A nanobody against a DUF4288 domain-containing protein

An aspartate, lying on a strand amid tyrosines and isoleucines, is the most distinctive residue of the site we will look at. It belongs to our target, a DUF4288 domain-containing protein from Bacteroidota, shown here in what may be just one domain. All the structures and outcomes you will meet were computed, and none was measured.

The target: MKKITLYEFESPNIKISMKVYFNDRNELIFDGYDIGKTVNELMGDSDYEYQYTIQFEEAKKIANLFNVNIDEKIAFLKEIKSRFNENDAYSKFGRFMRENNIEFESFTWS

The starting nanobody: DVQLVESGGGLVQPGGSLRLSCAASESISSGNYMAWYRQGPGEQRELVAVINFLGVAKYADSVKGRFTISRDNAKNMVYLLMSNLRPEDTAVYYCNRLDQEPWGQGTQVTVSS

Predicted structure:
């Protein structure tokens, strides 16, 4: 499934990437990933991932709030990008979902 | 735009400690990245420390083990605790929302005997 980039940042020490897409189970995924770049072969231990998983039924509520057809998945994902495209996209999207009673699962690991 | 005001710099001897503060004009939620940068004379501004919305920090190799970034979202504050300071840490220090305008004026740290 095509992934839409919401936000990217890169410096000598860190790369940040936030993307949205539908997975093979038709779930809406917000996937954020921070990659450390300054420590050689140990940098894998410093990577951090943070994720929202939204069931399709809940994603339909988001599409309705945006007045977009969820069957047009790329257009829907681009609409998310148009509203959530800065380094606070994860927190803003989470707040948006809570304020509109959208259920989701969140996950973080390092 | 969020306004950022750095403070806490000064003159300190090698091996000394300072705590820098960054006051933000708007609420800084736990979902935002915050960072400290520094710029020495004639040098490019370099990233020193970053803290993500989970409270996880990363550091430039030159400051690991000596500097600690932290945040207090209730007070809209970000801190940089600097210990075991060296002359090469002399710079203007800036806090920022990870390379985003606007930048503050910074706070000067001078480490000399």
């Amino acid at each position: 499934m095509k992934k839409i980039t919401l936000y990217e940042f890169e410096s000598p020490n860190i790369k940040i990437s936030m993307k949205v897409y539908f997975n093979d189970r038709n779930e809406l995924i917000f996937d954020g990933y921070d990659i450390g770049k300054t420590v050689n072969e140990l940098m894998g231990d410093s990577d951090y991932e943070y994720q929202y998983t939204i069931q399709f039924e809940e994603a339909k509520k988001i599409a309705n709030l945006f007045n977009v057809n969820i069957d047009e998945k790329i257009a829907f994902l681009k609409e998310i990008k148009s509203r959530f495209n800065e380094n606070d996209a994860y927190s803003k999207f989470g707040r948006f979902m809570r304020e509109n009673n959208i259920e989701f699962e969140s996950f973080t690991w390092s | 735009d969020v306004q950022l005001v750095e403070s806490g710099g000064g003159l300190v001897q090698p091996g000394g400690s300072l705590r820098l503060s960054c006051a933000a004009s708007e609420s800084i939620s736990s979902g935002n990245y915050m960072a400290w940068y520094r710029q020495g004379p004639g040098e490019q501004r370099e990233l020193v420390a970053v803290i993500n919305f989970l409270g996880v920090a990363k550091y430039a190799d030159s400051v690991k083990g000596r500097f600690t970034i932290s945040r207090d979202n209730a007070k809209n504050m970000v801190y940089l605790l600097m210990s075991n300071l060296r002359p090469e840490d002399t710079a203007v220090y800036y806090c920022n929302r990870l390379d985003q305008e606007p930048w503050g004026q910074g706070t000067q740290v001078t480490v000399s005997s």

Numbering runs sequentially along each chain, without an antibody scheme. At the start, the binder's Y33 and N52 both hydrogen-bonded to that aspartate, target D34. Binder F53 lay against target Y50 and Y90, and binder L98 against target F9. A script chose the swaps, all in the binder, and each candidate was compared with its parent, the best design up to then.

1. For predicted binding, G31L+L98A was harmful. In the parent, G31 in CDR1 had grazed target N87, D88 and S91, while L98 in CDR3 rested on target F9. The candidate could not be placed with confidence. Alanine may have been too short to reach F9, or leucine too bulky for glycine's place. The parent stayed.

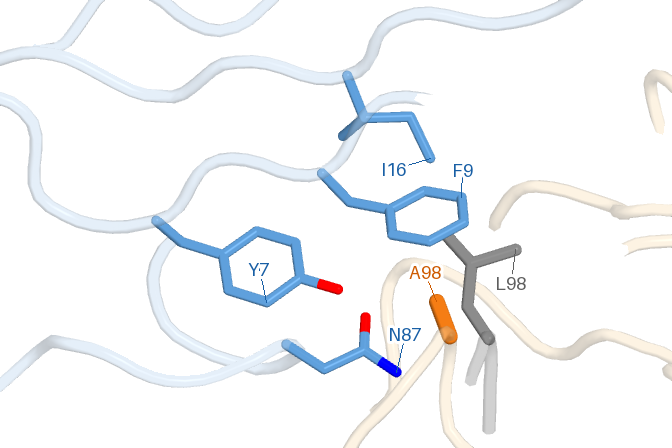
L98A with target Y7, F9, I16 and N87, the old side chain in gray, the new in orange and the target's residues in blue. These views use one predicted model apiece and draw its polar contacts as dashes; the text goes by what most predictions agree on, which may be fewer bonds.

2. Under Q100E, the modelled interface became stronger. This CDR3 glutamine had only brushed target Y7 and N87. The glutamate sat near target E86, where like charges should repel, so the contacts did not explain the gain. This candidate became the parent.

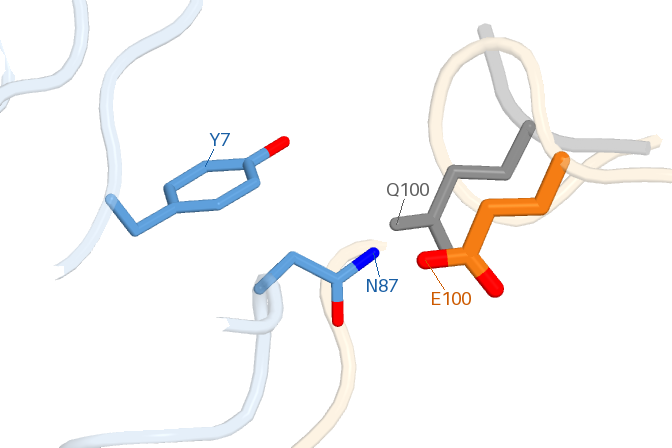
Q100E with target Y7 and N87.

3. Y33V+F53I probably impaired binding severely, by the prediction. Y33 in CDR1 had touched target I16, D34 and N87 and hydrogen-bonded to D34 and Y50. F53 in CDR2 had leaned on target Y50 and Y90. With both rings replaced by smaller, branched side chains, no reliable pose emerged. Lost contact surface was a plausible cause, though we could not apportion it. Neither swap was kept.

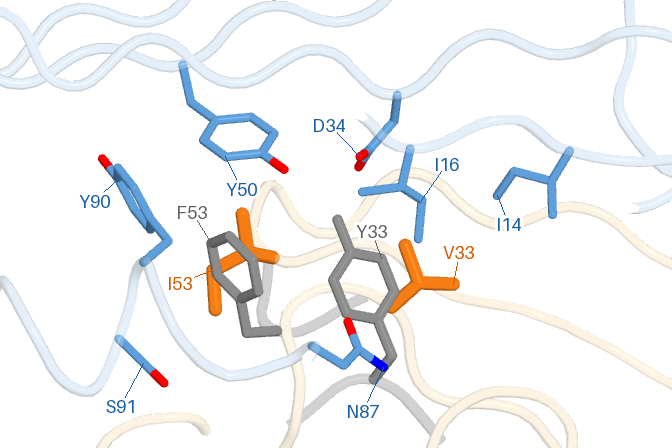
Y33V+F53I among target residues including I16, D34, Y50 and Y90.

4. For computed binding, Y33F+L54F was beneficial. F33 gave up the tyrosine's hydrogen bonds but kept its neighbours, added target M18 and made a backbone hydrogen bond to target N87. In CDR2, L54 had hardly reached target T108, whereas F54 nestled against Y48, Y50, Y90 and T108, surroundings well suited to a ring. The pose shifted too, bringing framework L47 onto target I14 and framework D61 into hydrogen bonds with target N13. Neither swap could take sole credit, and both went into the new parent.

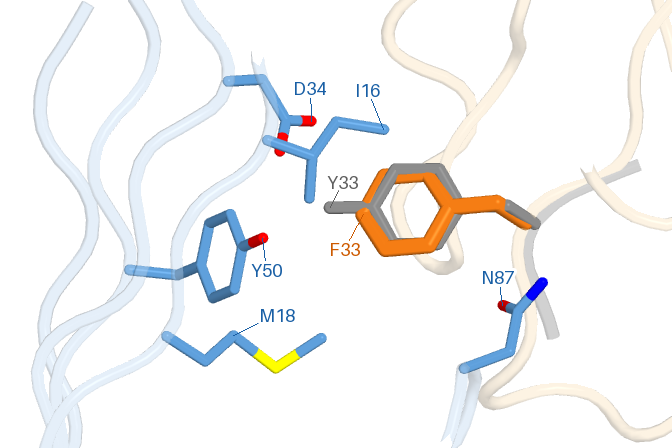
Y33F with target I16, M18, D34, Y50 and N87.

5. Under F33L, the predicted interface became far weaker. The ring had lain against target I16, M18, D34 and N87, and with leucine there was no trustworthy pose. Since leucine is also hydrophobic, this suggested that the spot needed the size or flat shape that tyrosine and phenylalanine share. F33 stayed.

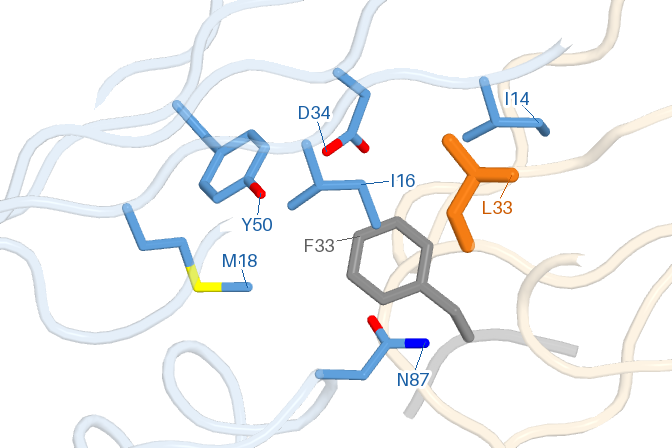
F33L among target residues including I16, M18, D34 and N87.

6. N32G probably made no real difference to modelled binding. Asparagine and glycine alike only skimmed target N87 and D88, so this CDR1 side chain seemed to contribute little. In CDR3, R97 traded its backbone hydrogen bond to target N87 for a salt bridge with D88. The parent was retained.

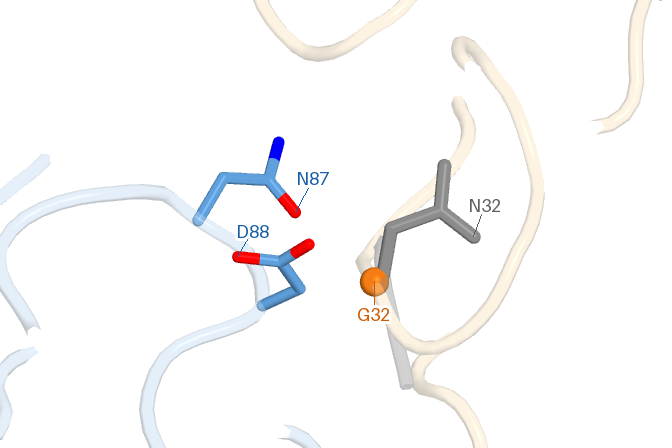
N32G with target N87 and D88.

7. For predicted binding, L98E was very harmful. Leucine had offered target F9 a nonpolar partner, and with glutamate the complex could not be modelled confidently. Pressing a carboxylate against a phenyl ring means shedding water for little return, which may have been the trouble. L98 stayed.

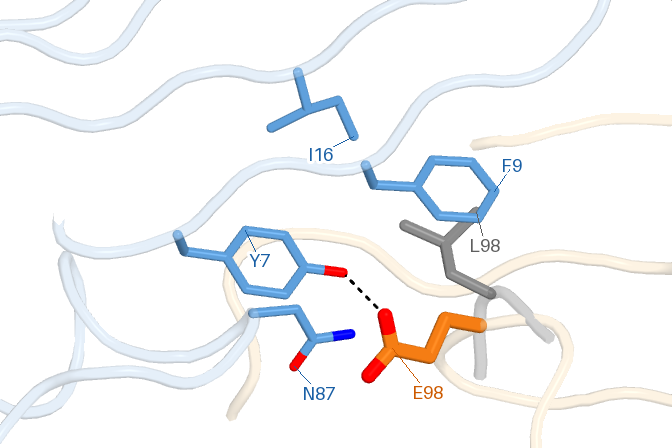
L98E with target Y7, F9, I16 and N87.

8. Under N52A+L98F, the computed interface became much weaker. Alanine could not supply the hydrogen bond from N52 in CDR2 to target D34, and phenylalanine put a larger, stiffer group where leucine had met target F9. No dependable pose remained, and either swap could have been responsible. Both were dropped.

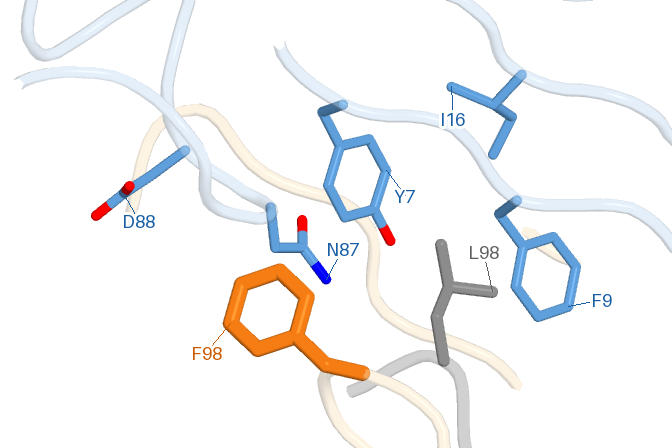
L98F near target residues including F9 and I16, with the candidate laid onto the parent's pose.

9. L98Y probably impaired binding badly, the prediction said. You might expect a tyrosine to stack with target F9, yet leucine's contact gave way to an uncertain placement of the whole binder. Taken with the other swaps here, this pointed to a preference for a medium-sized aliphatic side chain. The parent stood.

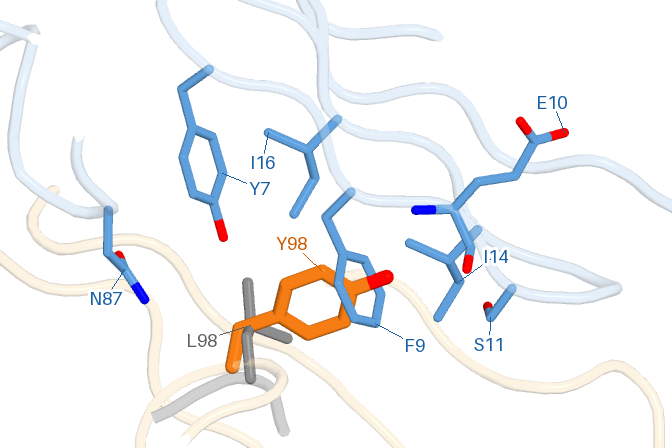
L98Y near target residues including Y7, F9, I14 and I16, with the candidate laid onto the parent's pose.

10. For modelled binding, N32D+F33P was very harmful. N32 had been marginal, but F33 had covered target I16, M18, D34 and N87, and the candidate found no convincing pose. Proline removed the ring and constrained the backbone, while aspartate may have been repelled by target D88. Losing the ring might have sufficed, given F33L. Neither swap was kept.

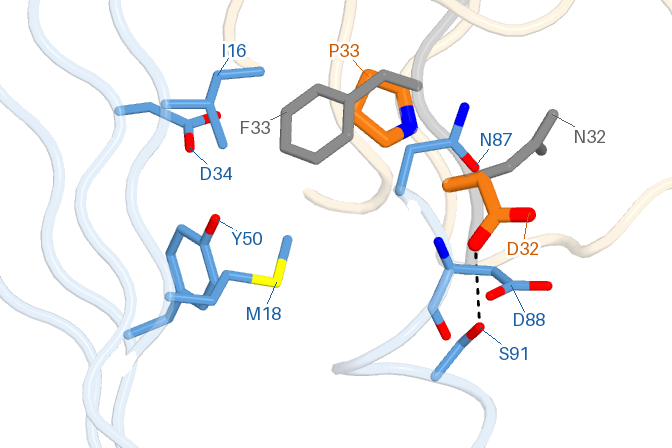
N32D+F33P among target residues including I16, D34, N87 and D88.

11. Under V50P, the predicted interface became weaker. At the start of CDR2, proline touched target I14 just as valine had, and binder S30 gained a backbone hydrogen bond to target S91. However, binder L47 left I14, and binder D61 lost its hydrogen bonds to target N13. Proline, which has no backbone NH, may have distorted the strand between those framework residues. V50 stayed.

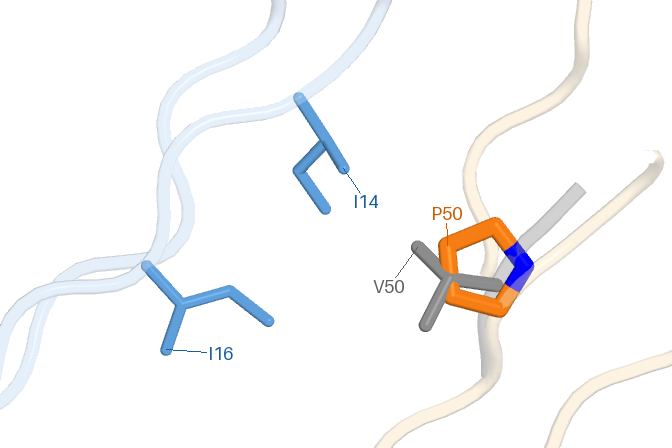
V50P with target I14 and I16.

12. F53M probably improved binding, according to the prediction. In this parent, unlike the starting design, F53 had no consistent contact with the target. Methionine settled against target Y90, and D99 in CDR3 gained contact with target F9. A flexible side chain could presumably reach a surface that the rigid ring now missed. This became the parent.

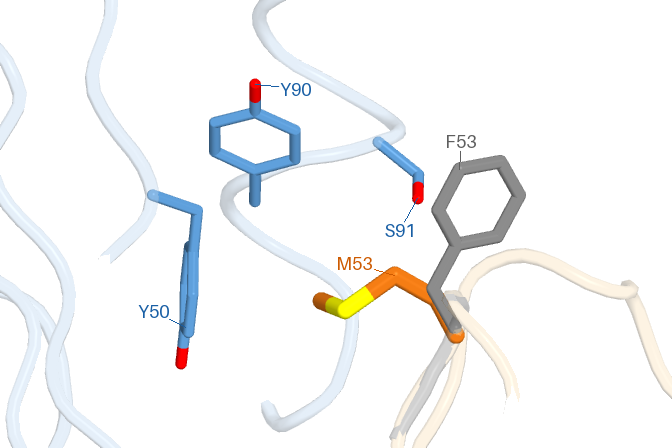
F53M with target Y50, Y90 and S91.

13. For computed binding, N32F+N52A was very harmful. F32 made fuller contact with target D88 than asparagine had, but A52 lost the hydrogen bond to target D34, and binder L47 came away from target F9, S11 and I14. Binder F33 reaching target Y50, and a salt bridge from binder R97 to D88, did not compensate. Both candidates carrying N52A had fared badly, which hinted that its bond mattered, although the swap was never tested alone. The parent stayed.

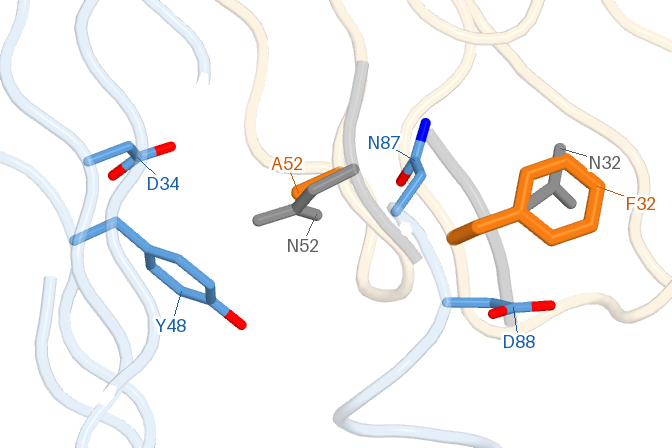
N32F+N52A with target D34, Y48, N87 and D88.

14. Under N32M+F54Y, the modelled interface became far weaker. M32 reached target M18, Y50 and Y90 and made a backbone hydrogen bond to N87. Y54 hydrogen-bonded to target Y90 but lost phenylalanine's contact with Y50. Elsewhere, despite some gains, binder G31 and D61 lost backbone hydrogen bonds to target S91 and N13, and binder L47 left target S11. The added bulk may have unseated the binder, though the contacts did not clearly explain so large a drop. Both swaps were discarded.

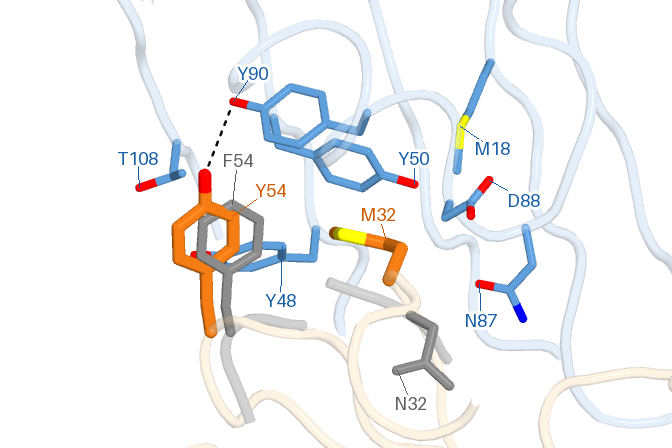
N32M+F54Y among target residues including M18, Y48, Y50 and Y90.

15. Y59F probably left predicted binding about the same. With or without its hydroxyl, this CDR2 ring only grazed target N13 and I14, so there was apparently little to gain or lose. Y59 was retained.

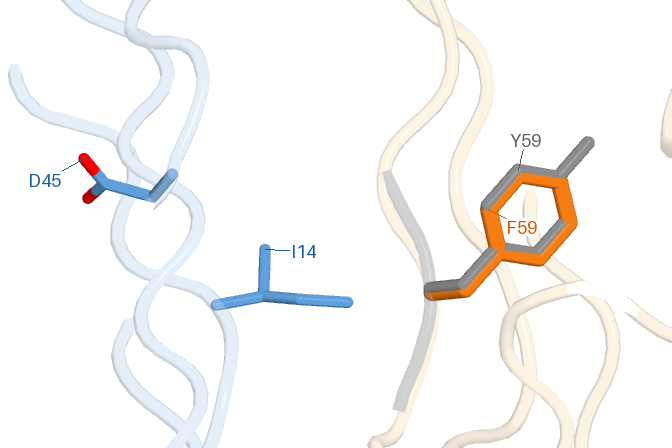
Y59F with target I14 and D45.

16. For computed binding, F54D was very harmful. The ring had sat among target Y48, Y50, Y90 and T108, and with aspartate the binder had no well-defined position. A short, charged side chain was presumably a poor substitute on that largely aromatic surface. F54 stayed.

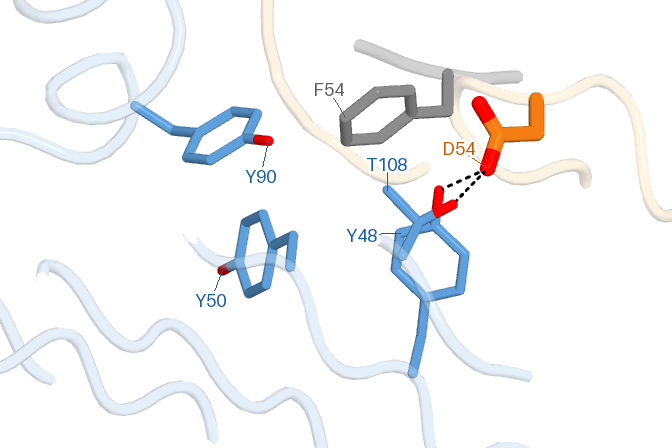
F54D with target Y48, Y50, Y90 and T108.

17. Under F54K, the predicted interface became much weaker. Lysine can pair its charge with aromatic rings, but here phenylalanine's contacts with the target tyrosines and T108 gave way to an unresolved pose. With both charges faring badly, the patch seemed to prefer a nonpolar partner. The parent was unchanged.

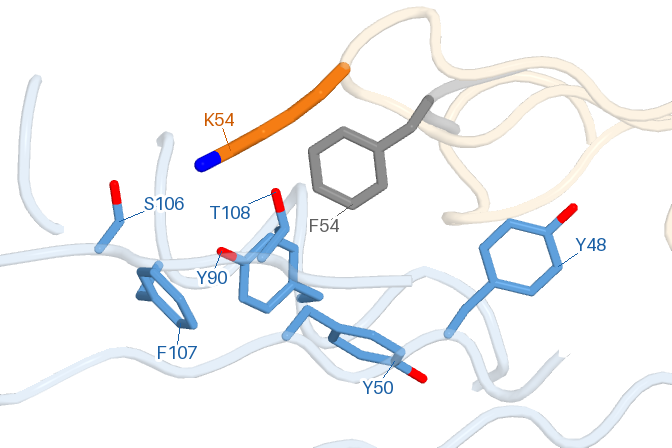
F54K among target residues including Y48, Y50, Y90 and T108.

The best design overall was candidate 12, carrying Y33F+F53M+L54F+Q100E. It was predicted to bind far better than the start, with moderate confidence in its interface.

The final nanobody: DVQLVESGGGLVQPGGSLRLSCAASESISSGNFMAWYRQGPGEQRELVAVINMFGVAKYADSVKGRFTISRDNAKNMVYLLMSNLRPEDTAVYYCNRLDEEPWGQGTQVTVSS

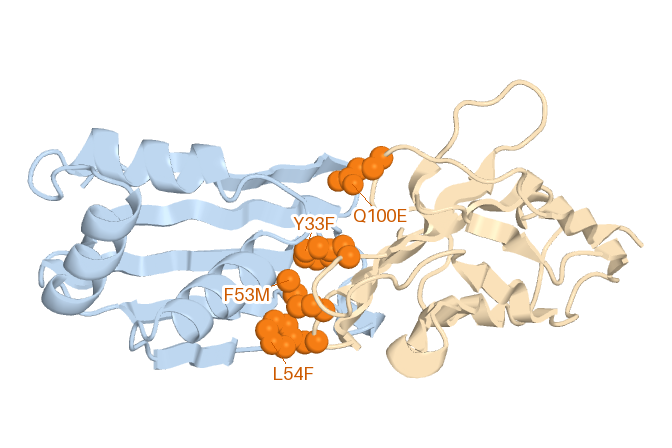
The whole final complex, with the target in pale blue, the binder in pale orange and the side chains that differ from the start as orange spheres.

So what does this target want from a binder? The predictions favored an aromatic ring at binder position 33, against target I16 and D34; phenylalanine at 54, among the target's tyrosines; and leucine at 98, on target F9. They favored flexible methionine at 53, beside target Y90, and, for unclear reasons, glutamate at 100. More tentatively, they favored keeping asparagine at 52 to hydrogen-bond with target D34, along with the framework contacts from L47 to target I14 and from D61 to target N13.

Glycine at 32 and phenylalanine at 59 were tolerated but brought no gain. The changes to avoid, on these predictions, were losing the ring at 33, a charge at 54, glutamate or a bulky ring at 98, and proline at 50.